The site on this bacterial CoA-binding protein poses a mixed chemical problem. It is built mostly from loops, with aromatic rings and aliphatic side chains lying among charges of both signs, so a binder has to cover nonpolar surface without stranding polar groups away from water. The binder here is a nanobody.

Target sequence: MKMNPEAYGKIAVIGVSGDASKYGHRIFRELLNAGYPVNGVNPKGGFVLGRHIYKNLEDLEPRPDLVITVIPPEATEKIVEQCNKLGIKTIWMQPGSESPKAEKKALEYGIRAVTACFMVKEGLW

Starting nanobody: EVQLVESGGGLVQAGGSLRLSCVASGIDVSKYEMAWYRQPPGNERDWVATIYRGSTYYADSVKGRFTVSRDNAKNTLYLQMNSLEPEDTATYYCWDNKSEIWGQGTLVTVSS

All structures and effects described come from computational prediction, and real binding may differ. Numbering runs sequentially along each chain, not by an antibody scheme. Each design is compared with the reference, the best design so far, which at first is the starting nanobody.

The first design puts phenylalanine in place of Glu33 in CDR1 and valine in place of Tyr57 in CDR2. Glu33 forms a salt bridge with target Arg51 and hydrogen-bonds to the target's Tyr54 and His52 backbone, while Tyr57 rests on target Phe47 and hydrogen-bonds to His52. With these swaps, the binder is predicted to bind far less avidly. No reliable binding pose emerges. Losing the glutamate's polar network is a plausible cause, but the two swaps cannot be separated.

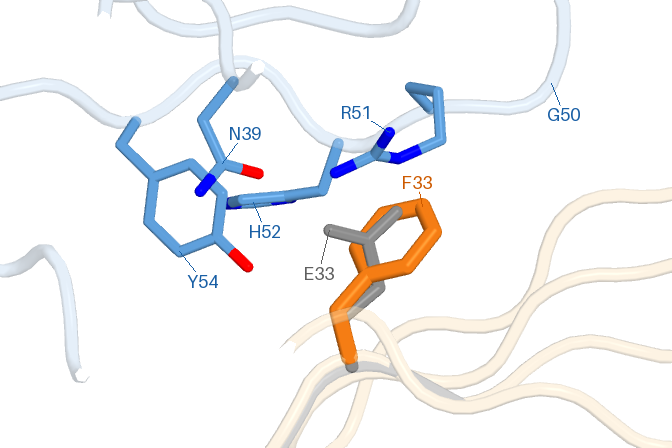
Phenylalanine in place of Glu33, overlaid on the reference pose near target Arg51, His52 and Tyr54, with the old side chain gray, the new one orange and the target blue. These views use one predicted model apiece and draw its polar contacts as dashes; only those that persist from model to model count as bonds in the text.

Next come arginine in place of Tyr32, a CDR1 residue lying against target Glu61, and leucine in place of Tyr57, the partner of target Phe47 and His52. The short version: much worse predicted binding. The nanobody cannot be placed with confidence, so nothing shows whether arginine reaches the nearby acid, or which swap does the harm.

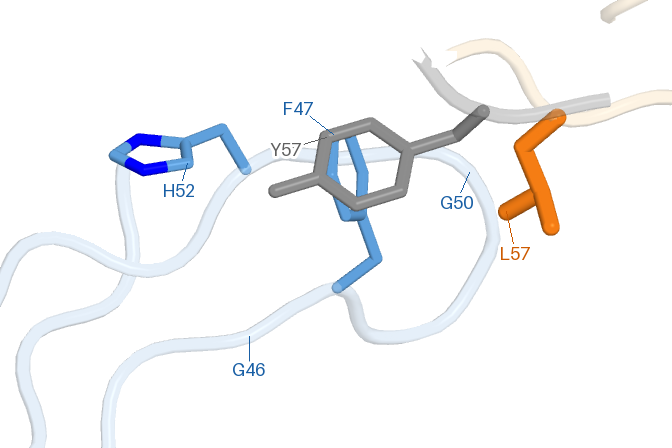
Leucine in place of Tyr57, beside target Phe47 and His52.

In CDR3, one design has tyrosine in place of Lys98, which grazes target Glu61 and Pro62, and phenylalanine in place of Glu100, which pairs with target Lys10 and touches Pro37. The prediction: a worse binder. Both rings find target surface, tyrosine on Glu61 and Pro62, phenylalanine on Lys10, Pro37 and Val38, and binder Lys31 gains a salt bridge to Glu61. However, the Lys10 salt bridge goes, as do hydrogen bonds from binder Trp47 and Tyr57. The gains apparently fail to cover the losses.

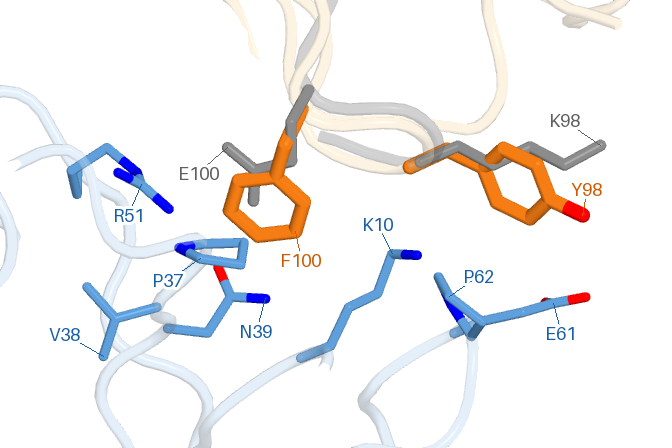
Tyrosine in place of Lys98 and phenylalanine in place of Glu100, with target Lys10, Pro37, Glu61 and Pro62.

Isoleucine in place of Tyr52 changes a CDR2 residue that sits against target His52 and Tyr54. Set against the reference, this variant's predicted binding is far inferior. It has no dependable pose. Since isoleucine is hydrophobic too, the inference is that these target rings want more than grease, probably a broad aromatic face.

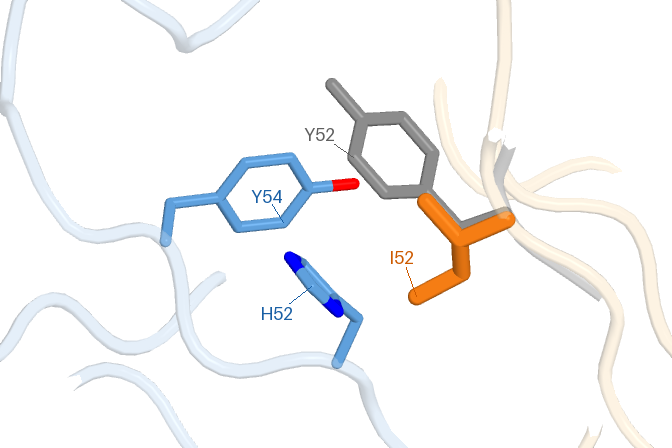
Isoleucine in place of Tyr52, overlaid on the reference pose with target His52 and Tyr54.

Another design combines asparagine in place of Tyr52 with valine in place of Tyr57. Between them, the old rings cover target Phe47, His52 and Tyr54. Compared with the reference, the pair is expected to produce much looser binding. The complex is too uncertain to read contacts from, though both smaller side chains would offer less surface to the target's rings.

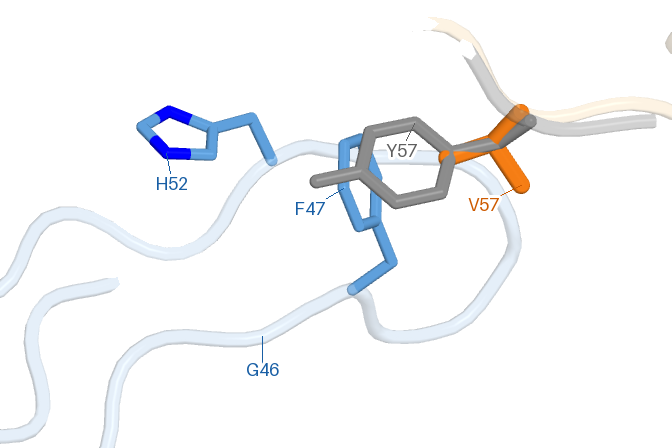
Valine in place of Tyr57, near target Phe47 and His52.

Lysine in place of Tyr52 puts a flexible, charged chain where the ring meets target His52 and Tyr54. This variant is predicted to bind much less tightly than the reference. No convincing pose is found, and lysine's methylenes are presumably a poor substitute for a flat ring.

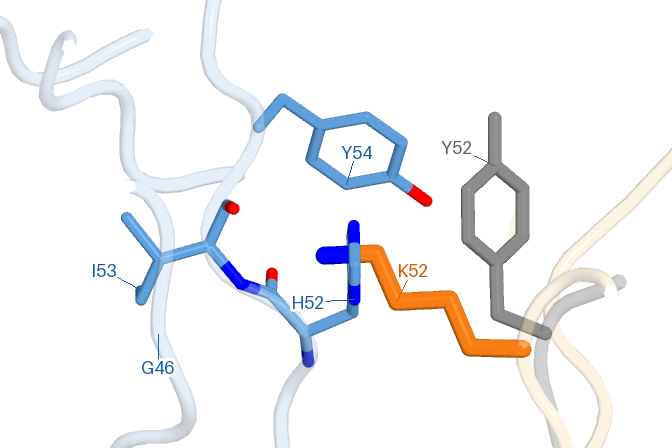
Lysine in place of Tyr52, overlaid on the reference pose near target His52, Ile53 and Tyr54.

Now take valine in place of Thr50 in CDR2, with arginine in place of Lys98. The threonine hydrogen-bonds to the backbone of target Gly50, and the lysine only brushes target Glu61 and Pro62. With these swaps, the binder is predicted to bind more avidly, and this design becomes the reference. Val50 settles against target Phe47 and Arg98 forms a salt bridge with Glu61, although the hydrogen bonds from binder positions 47 and 50 to Gly50 are lost. Either new contact could account for the gain.

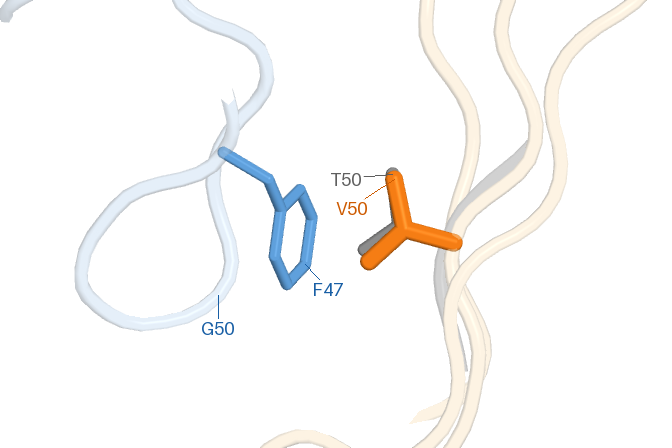
Valine in place of Thr50, with target Phe47 and Gly50.

On that background come aspartate in place of Tyr57, which contacts target Phe47 and His52, and glutamine in place of Glu100, which contacts target Lys10 and Pro37. In short: better predicted binding, and both swaps carry forward. Asp57 still touches Phe47 and Gln100 still touches Pro37, but the His52 hydrogen bond and Lys10 salt bridge disappear, along with binder Asn97's bond to Lys10. Binder Trp47 shifts from target Phe47 to Leu49, binder Val50 reaches target Gly50, and binder Ser55 meets Phe47. The benefit may lie in this resettling of the interface.

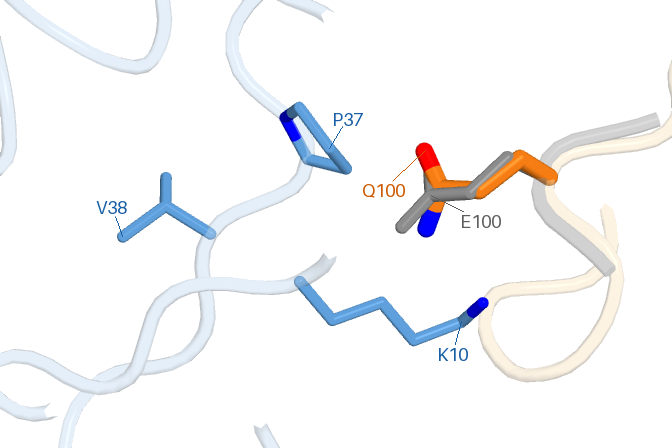
Glutamine in place of Glu100, near target Lys10, Pro37 and Val38.

Threonine in place of Asp28 alters a CDR1 residue with no lasting target contact. The prediction: essentially no change in binding, so the reference stays. Threonine makes no steady contact either. Binder Tyr32 loses its contact with target Glu61, at no apparent cost.

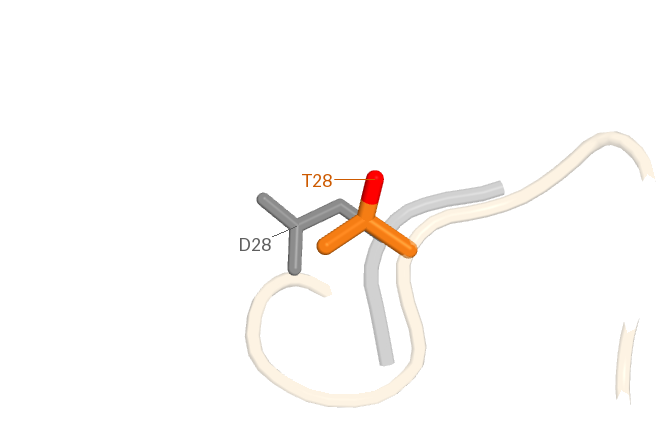
Threonine in place of Asp28, with no target residue close enough to draw.

Then there is asparagine in place of Arg98. In the current reference, the arginine only skims target Lys10, Glu61 and Pro62, without its earlier salt bridge. Against that reference, the variant's computed binding is inferior. Asparagine skims the same residues, so the contacts do not explain the drop. Longer-range attraction between a positive charge and Glu61 is one possibility.

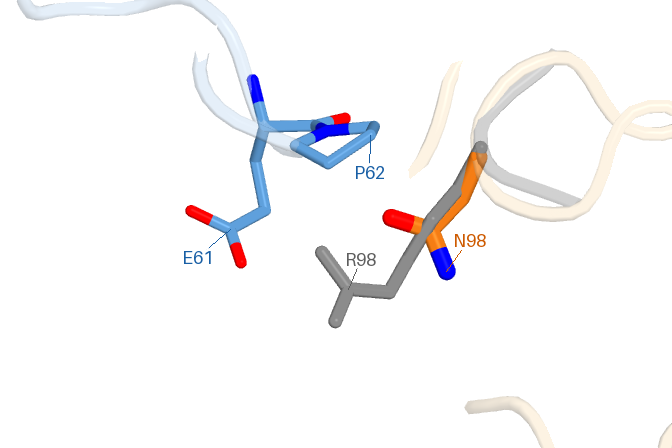
Asparagine in place of Arg98, beside target Glu61 and Pro62.

Threonine in place of Val50 restores the original residue where valine touches target Phe47 and Gly50. This swap is expected to produce roughly equivalent binding, and the reference keeps valine. Threonine holds the Phe47 contact, and both it and binder Trp47 regain hydrogen bonds to the Gly50 backbone, while Trp47 leaves target Leu49. Either small, branched residue seems to serve. That hints that Arg98 drove their earlier joint gain, though the background has since changed.

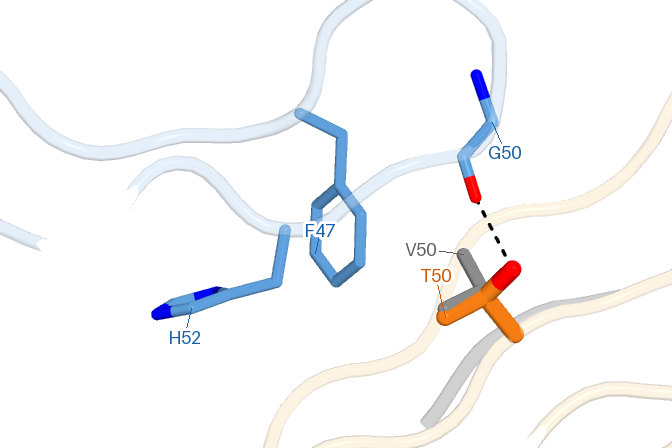
Threonine in place of Val50, with target Phe47, Gly50 and His52.

The following design has asparagine in place of Glu33, the partner of target Arg51, His52 and Tyr54, and tyrosine in place of Asp57, which leans on target Phe47. It is predicted to bind far less tightly than the reference. No trustworthy pose results. Tyr57 is compatible with a defined pose in earlier designs, so suspicion falls on asparagine, which is shorter than glutamate and lacks its charge.

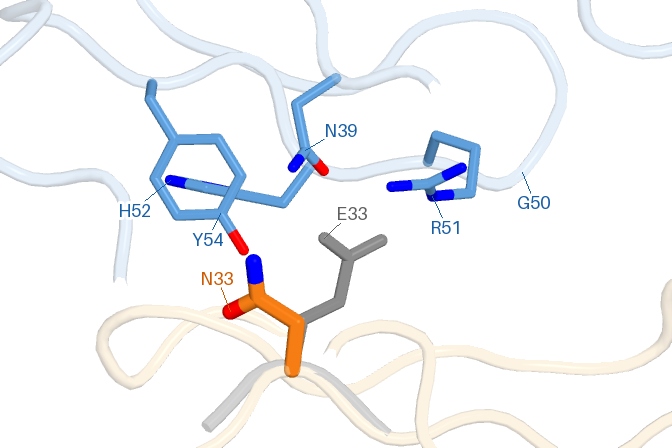
Asparagine in place of Glu33, overlaid on the reference pose near target Arg51, His52 and Tyr54.

Valine in place of Lys31 removes a CDR1 charge that has no steady partner on the target. With this swap, the binder is expected to bind about as before, and the reference is unchanged. Valine finds no partner either, which probably explains the indifference.

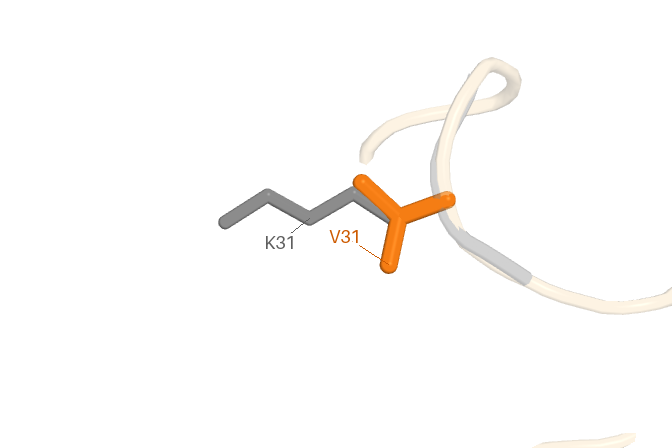
Valine in place of Lys31, with no target residue within drawing range.

Consider phenylalanine in place of Tyr32, which lies against target Glu61, together with glycine in place of Ser55, a CDR2 contact for target Phe47. The short version: far worse predicted binding. The pose becomes uncertain, although few atoms are removed. Glycine could both give up the Phe47 contact and loosen CDR2, but neither swap is tested alone.

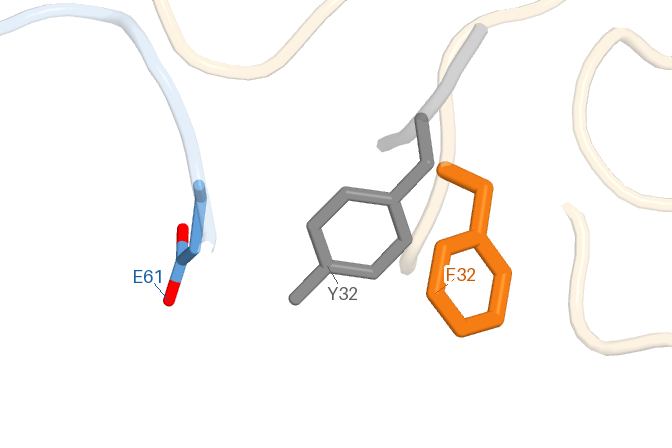
Phenylalanine in place of Tyr32, beside target Glu61.

Glycine in place of Asp57 removes a side chain that rests on target Phe47. The prediction: a much worse binder. Glycine hardly reaches the ring. Lost packing and a more flexible backbone are both reasonable explanations.

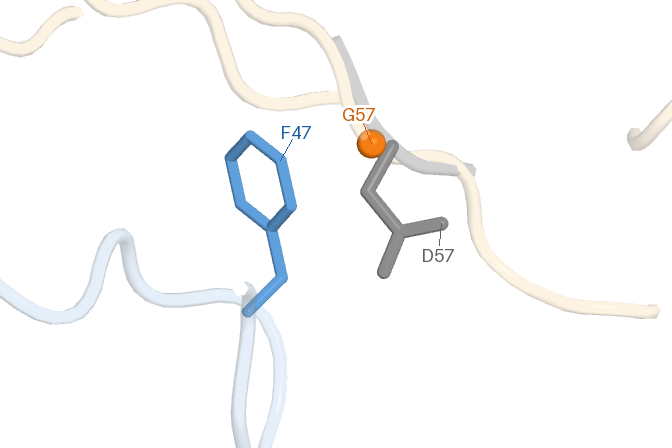
Glycine in place of Asp57, beside target Phe47.

Glutamine in place of Glu33 is paired with serine in place of Tyr52. Both old residues engage target His52 and Tyr54, and the glutamate also pairs with target Arg51. Set against the reference, the variant's modelled binding is far inferior. It cannot be positioned reliably. A charge and a ring vanish from the same patch, so this does not tell us whether glutamine alone would be tolerated.

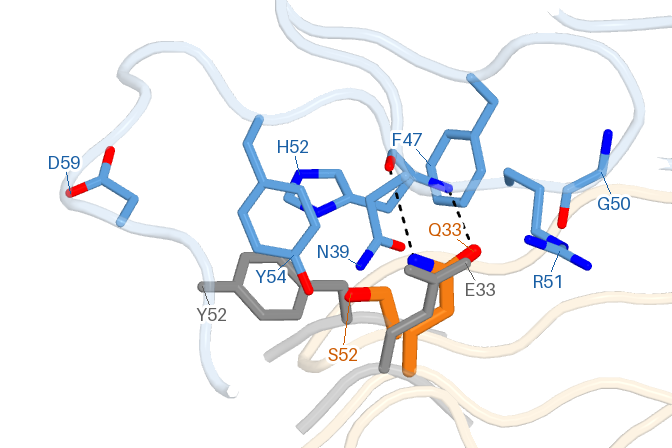
Glutamine in place of Glu33 and serine in place of Tyr52, with target Arg51, His52 and Tyr54.

Glycine in place of Tyr32 takes away the ring that touches target Glu61. This swap is predicted to produce tighter binding, and the design becomes the reference. Glycine makes no steady target contact, so contacts do not explain the gain. Perhaps the backbone next to binder Glu33 sits more comfortably. The ring is evidently dispensable, which points toward Ser55 as the costlier loss in the earlier pair.

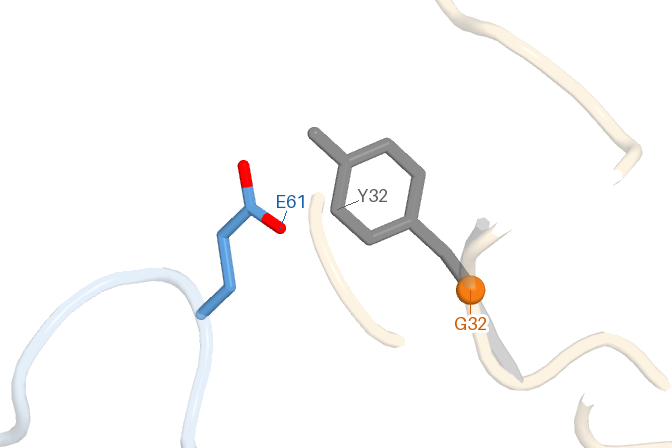
Glycine in place of Tyr32, near target Glu61.

In CDR2, leucine in place of Tyr52 comes with leucine in place of Thr56. The tyrosine lies against target His52 and Tyr54, while the threonine only grazes target Phe47. This variant is expected to bind much less tightly than the reference. No credible pose emerges, consistent with every other loss of Tyr52, although the swap at 56 may contribute.

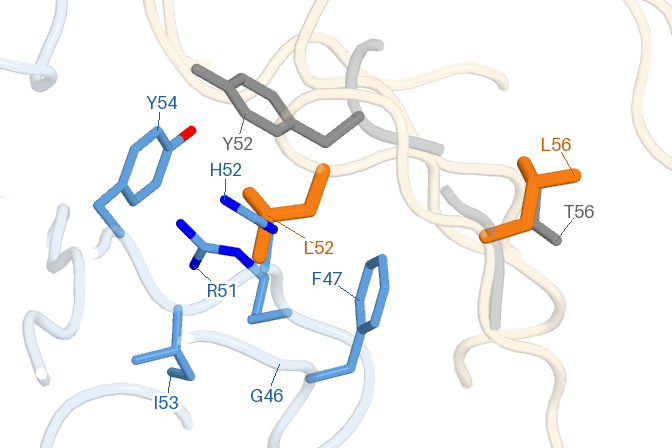
Leucines in place of Tyr52 and Thr56, overlaid on the reference pose near target Phe47, His52 and Tyr54.

The best design overall differs from the start by Gly32, Val50, Asp57, Arg98 and Gln100. It is predicted to bind far better than the starting nanobody, and its interface is modelled with confidence.

Final nanobody: EVQLVESGGGLVQAGGSLRLSCVASGIDVSKGEMAWYRQPPGNERDWVAVIYRGSTDYADSVKGRFTVSRDNAKNTLYLQMNSLEPEDTATYYCWDNRSQIWGQGTLVTVSS

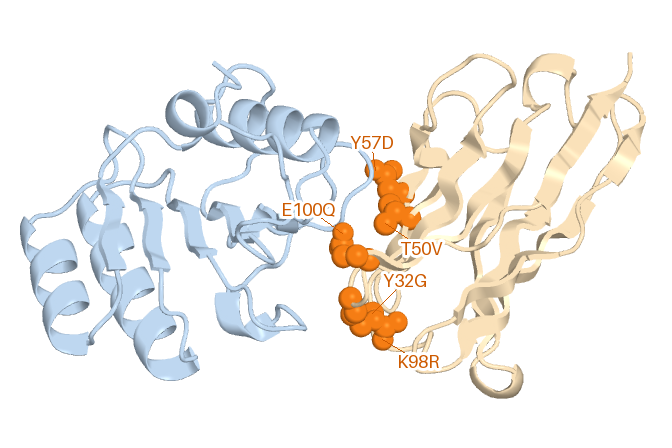
The whole final complex, with the target pale blue, the binder pale orange and the side chains that differ from the start as orange spheres.

What the predictions favor is a binder centered on the target's Arg51, His52 and Tyr54. Binder Glu33 supplies a salt bridge and hydrogen bonds there, Tyr52 supplies an aromatic face, Trp95 lies against the arginine, and Asn97 hydrogen-bonds to target Asn39, Arg51 and Tyr54. The case for Tyr52 is strongest, since Glu33 is only swapped alongside other residues and Trp95 and Asn97 are never varied.

Around target Phe47, Leu49 and Gly50, the favored arrangement is framework Trp47 with compact CDR2 side chains: valine or threonine at 50, serine at 55 and aspartate at 57. At the binder's rim, the predictions prefer glycine to tyrosine at 32 and arginine to asparagine at 98, and they accept glutamine at 100. The swaps at 28 and 31 make little difference. The predictions argue against replacing Tyr52 with aliphatic or polar residues, removing the acid at 33, cutting 57 (and possibly 55) to glycine, and filling both 98 and 100 with aromatic rings.